Adenylosuccinate lyase is an enzyme of purine biosynthesis. The target sequence, possibly a single domain of it, was: MPPPRTLSPGWGPRTARAAAALATNELRVAYALHPVRLLTELRAPEAVPALITTLRRRLRPHDPYRRVALACVEGLGELGDPRAEPVLGDALAHPALAEAAVRALARIPRPR

The starting design was a helical minibinder of 79 residues: MSVIEELQELIEKGIDSSEELIKRLREILEKHGKSTTEVDRIEKESKEVKEEAGPPKGKPLAVAFVIVNIYLLARKLAQ

Here is the predicted structure of the unmutated complex.
């Protein structure tokens, strides 16, 4: 079965900026989760920085928004950009994220 | 012009009013015989985003919310 499709590249720039704006604002989870996942799908230049910023905020002590944090960890792993390595390393210290962070780090190209 | 192409054109027009985007989204879906139930949800939630964020961010974030949801709706229709 074919996976869900990304629409054509002409959609990307304004949609990616919109998703980044939503993801990096501290609105309630219902409004951030889809933008986080969309940033991963679009693979726009904004995606990795926006997901890193968002994940860092979700790693603050006692932050309750684990679904958004998890989506950021998964998206950063899928994007595979080495810039994400430090924040993914920090996510290892969080029990709800640790398993996903290990999987994401394994997908980041590094000297082996 | 297909519904997908019209939705892409809507996003690219640079409209900076969430209310105008919602109006045009509804018109496009109606023109193509598509359900507008999701437009009601998008409209309600865009107002909640605007109110939660407050000025000066509320208006641009409501626009961003509608744009993301237009994309998600178009993707669903393209399947």
């Amino acid at each position: 079965m074919p996976p869900p499709r990304t629409l054509s590249p002409g959609w990307g720039p304004r949609t990616a900026r919109a998703a980044a704006a939503l993801a990096t604002n501290e609105l309630r989870v219902a409004y951030a989760l889809h933008p986080v996942r969309l940033l991963t799908e679009l693979r726009a230049p904004e995606a990795v920085p926006a997901l890193i910023t968002t994940l860092r905020r979700r790693l603050r002590p006692h932050d309750p928004y684990r679904r958004v944090a998890l989506a950021c960890v998964e998206g950063l792993g899928e994007l595979g950009d080495p810039r994400a390595e430090p924040v993914l390393g920090d996510a290892l210290a969080h029990p709800a994220l640790a398993e996903a962070a290990v999987r994401a780090l394994a997908r980041i190209p590094r000297p082996r | 012009m297909s519904v997908i192409e019209e939705l892409q054109e809507l996003i690219e027009k640079g409209i900076d009013s969430s209310e105008e985007l919602i109006k045009r989204l509804r018109e496009i879906l109606e023109k193509h015989g598509k359900s507008t139930t999701e437009v009601d949800r998008i409209e309600k939630e865009s107002k909640e985003v605007k109110e939660e964020a407050g000025p000066p961010k509320g208006k641009p974030l409501a626009v961003a919310f509608v744009i993301v949801n237009i994309y998600l709706l178009a993707r669903k229709l393209a399947q």

The site on the target ran from a loop bearing W11, along a helix presenting R14, T15, A18, A19 and L22, through a second loop (N25, L27, R28) to a helical surface carrying Y31, H34, P35 and L38. Binder helix 4 lay across the middle, with helix 1 toward target W11 and helix 3 toward target Y31. All structures and effects on binding were computed, not measured. Each mutant was made from, and compared with, the best design so far, called the baseline.

## Mutant 1: L7I and E52Q

Binder L7, in helix 1, only grazed target W11, while E52, in helix 3, lay against target L27 and held R28 by a salt bridge and a hydrogen bond to its backbone. Under L7I and E52Q, predicted binding was essentially unaffected, and neither was kept. I7 rested on W11, and Q52 retained only L27. A nonpolar gain may have offset the lost charge pair, or neither mattered much.

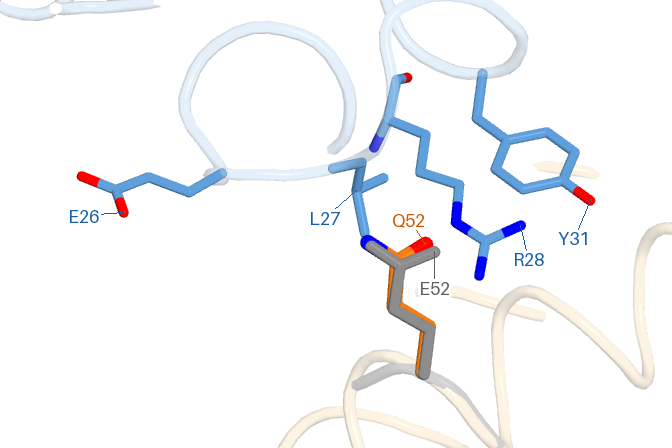
E52Q beside target L27 and R28, with the old side chain gray, the new one orange and target residues blue. Dashes in these pictures mark polar contacts in a single prediction; some don't hold up in repeat predictions, and the text doesn't count them.

## Mutant 2: S17N and V68W

Binder loop residue S17 had no lasting contact with the target, whereas V68, in helix 4, touched target A18, A19, L22 and L38. S17N with V68W seemed to help modelled binding, and both entered the baseline. N17 remained uninvolved, but W68 gave up A18 and reached H34 and P35. The broad indole probably covered this largely nonpolar surface better, although its helix 4 neighbours lost contacts with target A21 and L22.

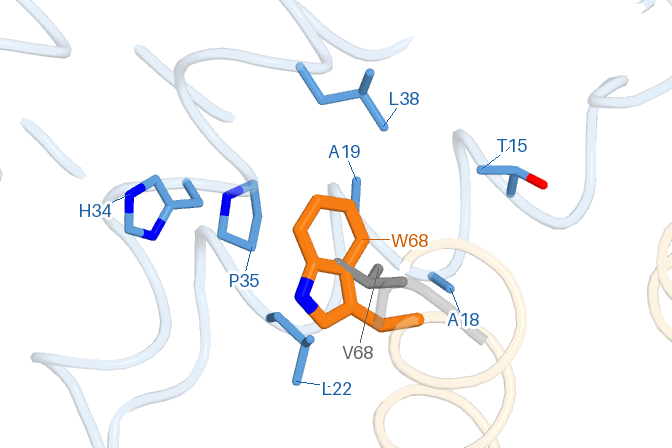
V68W among target A19, L22, H34, P35 and L38.

## Mutant 3: E12K and R75E

Two charges were reversed: binder E12 in helix 1, which touched target G12 and R14 and hydrogen-bonded to the R14 backbone, and R75 in helix 4, which touched target L7. The predicted outcome was a large loss against the baseline. The mutant could not be placed reliably on the target. Lysine could plausibly repel R14, but the two substitutions were not separated.

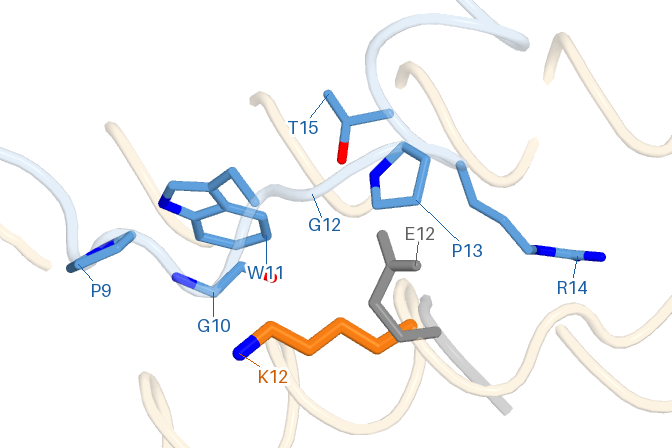
E12K overlaid on the earlier pose, near target G12, P13, R14 and T15.

## Mutant 4: E45Q

Binder E45, in helix 3, formed a hydrogen bond with target Y31. Under E45Q, computed binding was far worse. Glutamine, though nearly the same size, scarcely met Y31. A charged carboxylate generally accepts a hydrogen bond from a phenol more strongly than an amide does, which may explain the difference.

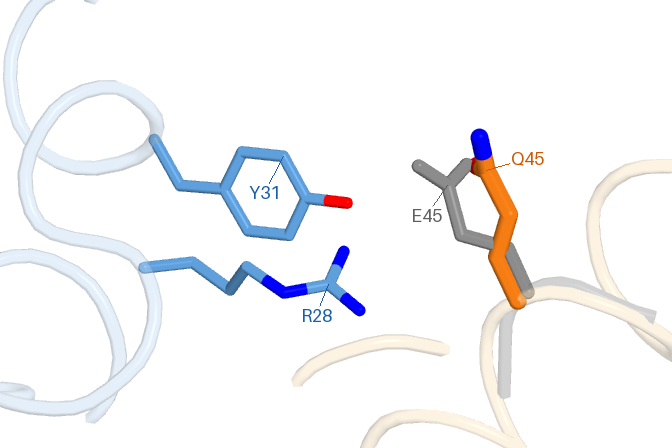
E45Q beside target R28 and Y31.

## Mutant 5: E12F and E48I

Nonpolar residues replaced binder E12, the partner of target G12 and R14, and E48 in helix 3, which merely brushed target R28. The pair seemed to hurt predicted binding badly, and no dependable bound arrangement emerged. As in mutant 3, removal of the E12 carboxylate was a likely cause, though again a second substitution shared the suspicion.

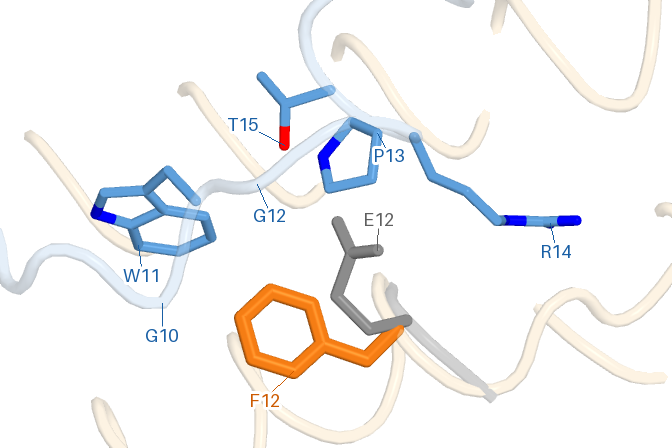
E12F superimposed on the earlier pose, near target G12, P13 and R14.

## Mutant 6: L73I

Binder L73 sat in helix 4 without a persistent target contact. The computed result of L73I was a gain, and it was carried forward. Isoleucine made no lasting contact either, so the interface offered no explanation.

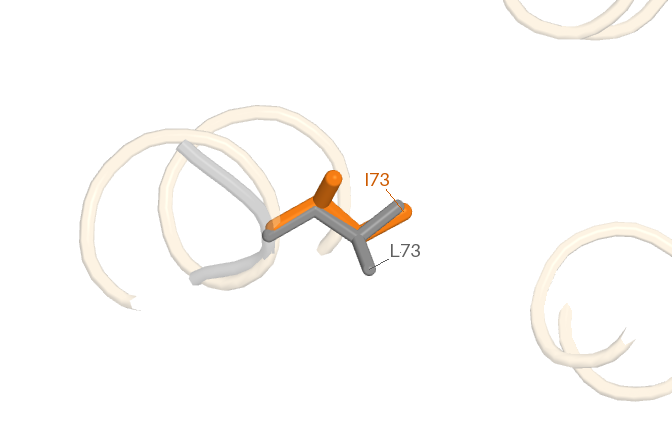
L73I, with no target residue near enough to draw.

## Mutant 7: E45Q in a new background

E45Q recurred with I73 in place, binder E45 still being hydrogen-bonded to target Y31. Predicted binding was worse, though less drastically than before. Q45 again hardly reached the tyrosine, strengthening the inference that this bond depended on the carboxylate.

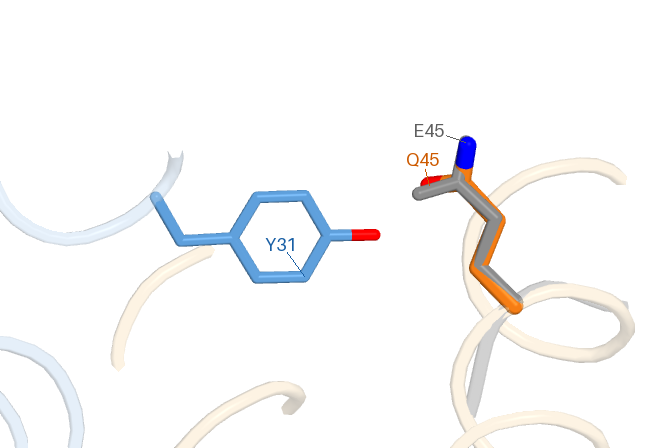
E45Q next to target Y31.

## Mutant 8: W68V

This reversion removed the binder indole that spanned target A19, L22, H34, P35 and L38, while leaving N17. It seemed to hurt modelled binding, and W68 stayed. Valine reached only A18, A19 and L22, and hydrogen bonds regained by binder Q8 did not compensate. The comparison isolated a benefit of tryptophan, most likely its reach toward H34, P35 and L38.

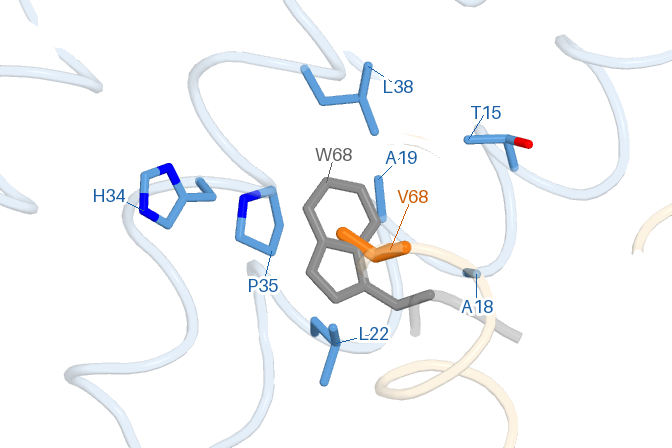
W68V among target A18, A19, L22, H34, P35 and L38.

## Mutant 9: E52P and F65L

Binder E52 touched target L27 and paired with R28, and F65, in helix 4, leaned on target Y31. Relative to the baseline, E52P with F65L was a large predicted loss. The binder's position became too uncertain to assign contacts. Proline may have distorted helix 3 as well as removing a charge, and leucine may have been a poor substitute for an aromatic ring.

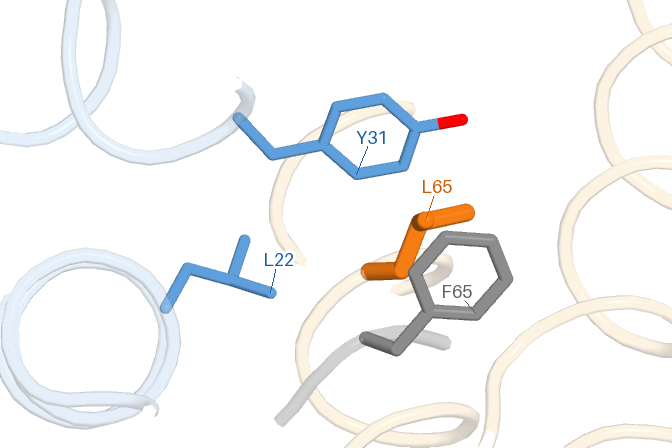
F65L near target L22 and Y31.

## Mutant 10: V49A and W68Y

Both substitutions shrank a binder side chain: V49 in helix 3, lying against target L27 and R28, and W68 on the central patch. Under this pair, binding was expected to be worse. A49 barely reached its partners, while Y68 kept target L22, P35 and L38 but missed A19 and H34. Thinner packing at either position could have been responsible.

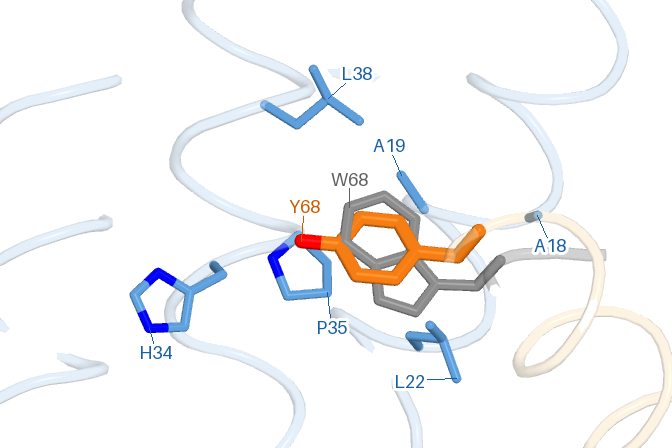
W68Y facing target A19, L22, H34, P35 and L38.

## Mutant 11: V49F and A64V

Here binder V49, beside target L27 and R28, was enlarged along with A64 in helix 4, which touched target A18. The substitutions seemed to hurt computed binding severely. F49 added target L22, N25 and Y31, and V64 added A21 and L22, but binder L61 lost N25 and L27. The extra bulk may have wedged the surfaces out of register despite the new contacts.

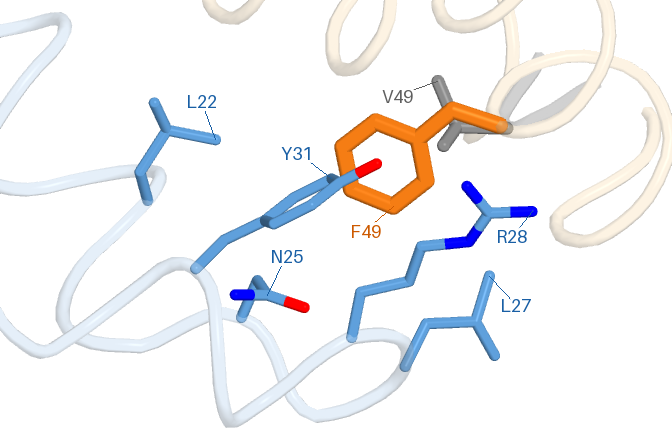
V49F amid target L22, N25, L27, R28 and Y31.

## Mutant 12: Q8K and A78M

Binder Q8, in helix 1, touched target G10 and W11, and A78, near the end of helix 4, had no regular partner. The predicted outcome for Q8K with A78M was a gain, and both joined the baseline. K8 and M78 each lay against W11, while binder I11 gained packing with target R14 and T15, and E12 with P13. The long, flexible side chains probably enclosed the target's indole better, though their individual shares were unresolved.

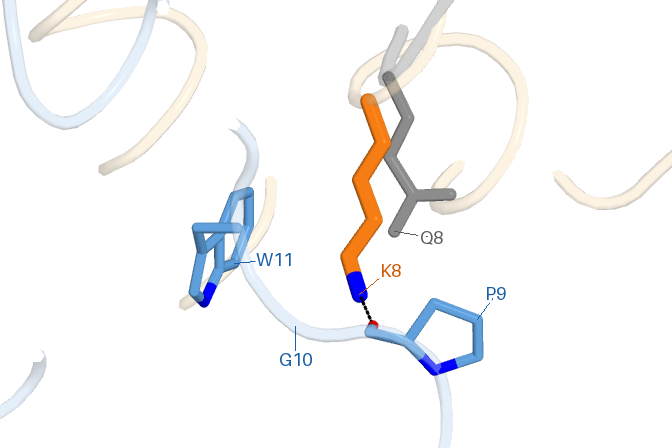
Q8K beside target P9, G10 and W11.

## Mutant 13: V63F

Binder V63, in helix 4, made only glancing contact with target R14. Under V63F, modelled binding was worse. Phenylalanine engaged R14 no better, and the salt bridge from binder D16 to that arginine disappeared. The ring may have disturbed this pairing, a cost that a new bridge between binder E45 and target R28 apparently did not repay.

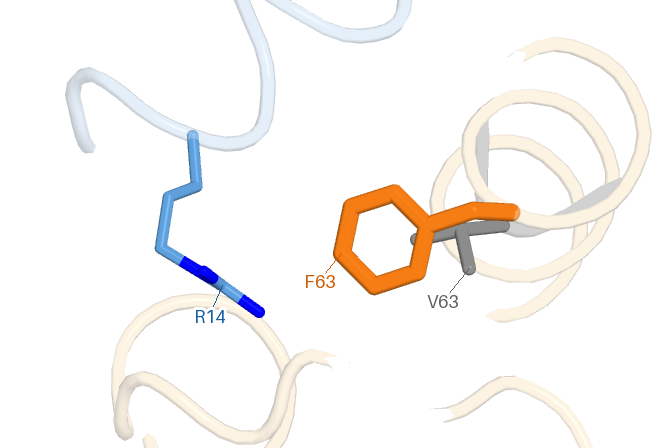
V63F near target R14.

## Mutant 14: E48R and A64M

Binder E48 lay at the fringe of target R28, and A64 sat against target A18. E48R with A64M seemed to hurt predicted binding greatly. R48 found no stable partner, and M64 spread over A18, A19 and L22, while binder V49 lost target R28 and L61 lost N25 and L27. The resemblance to mutant 11 suggested crowding at position 64, although repulsion between R48 and R28 was also possible.

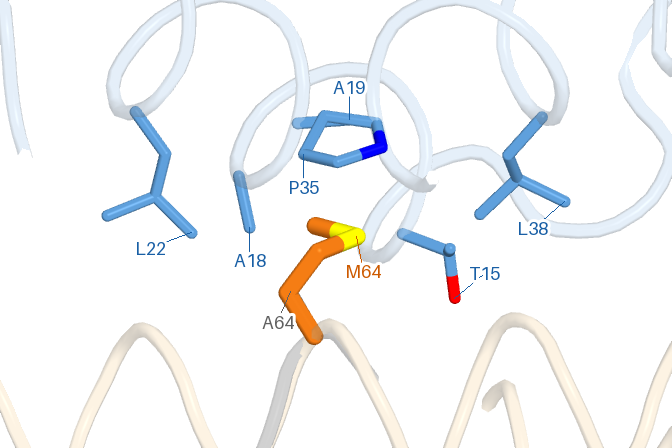
A64M near target A18, A19 and L22, with the old binder overlaid on the new pose.

## Mutant 15: G14Q and M78F

Binder G14, in a loop, skimmed target R14, and M78 rested on target W11. The computed outcome for G14Q with M78F was a large loss. Q14 only brushed target R14 and R17, F78 met target L7 instead of W11, and binder I11 and E12 shed contacts. Either the rigid ring fitted poorly beside W11 or the loop needed glycine's backbone freedom, and perhaps both.

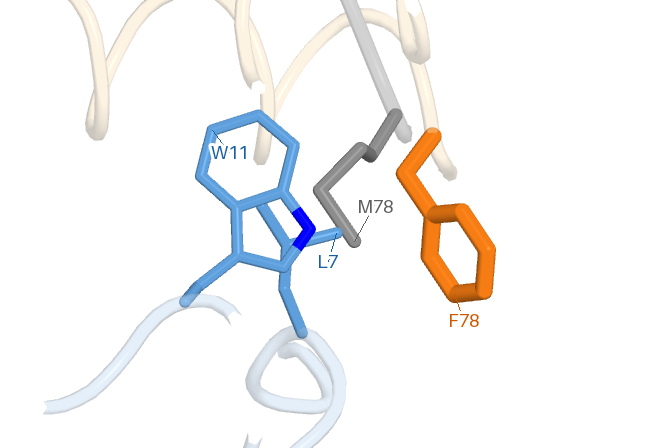
M78F with target L7 and W11.

## Mutant 16: I11L

Binder I11, in helix 1, nestled against target W11, R14 and T15, its backbone hydrogen-bonded to R14. Under I11L, predicted binding was worse. Leucine kept only W11, and neighbouring E12 lost target G12, P13 and its bond to the R14 backbone. Because the two residues are isomers, the position of the branch, rather than size, probably governed the fit.

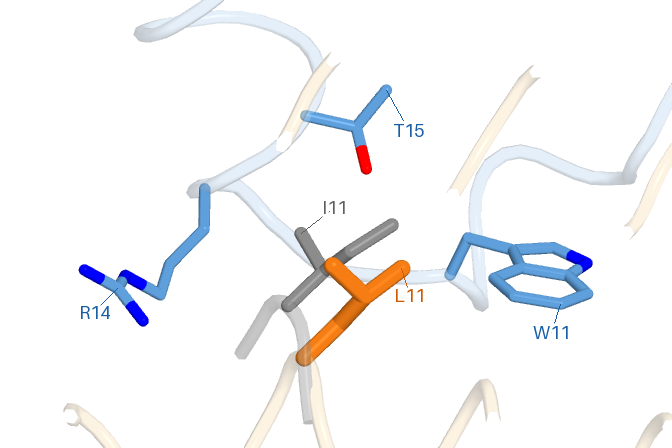
I11L against target W11, R14 and T15.

## What the target favoured

The best design was mutant 12, which carried Q8K, S17N, V68W, L73I and A78M. It was predicted to bind far better than the starting design, with a confidently modelled interface. Its sequence was: MSVIEELKELIEKGIDNSEELIKRLREILEKHGKSTTEVDRIEKESKEVKEEAGPPKGKPLAVAFVIWNIYLIARKLMQ

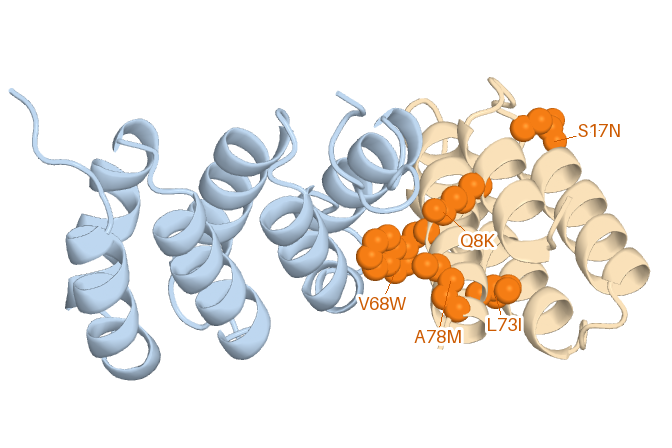
The final complex, with the target pale blue, the binder pale orange and side chains that differ from the start as orange spheres.

The predictions favoured a nonpolar centre flanked by polar contacts. At binder position 68, tryptophan covered target A19, L22, H34, P35 and L38 and outperformed valine. Target W11 was surrounded by binder K8, I11, Y71, A74 and M78, with isoleucine preferred to leucine at 11. Binder V49 and L61 supplied moderate aliphatic bulk against the target's L27 loop, and F65 an aromatic partner for Y31.

Among the polar contacts, the clearest predicted preference was for glutamate at binder 45, facing target Y31. The best design also kept acidic E12 and D16 beside target R14, and E52 beside R28, although that last charge appeared dispensable in one paired mutant.

The predictions argued against neutralising binder E45, shrinking W68 or placing phenylalanine at 63. Less certainly, because the substitutions came in pairs, they also disfavoured replacing E12 or G14, enlarging A64, resizing V49, and introducing proline at 52 or phenylalanine at 78.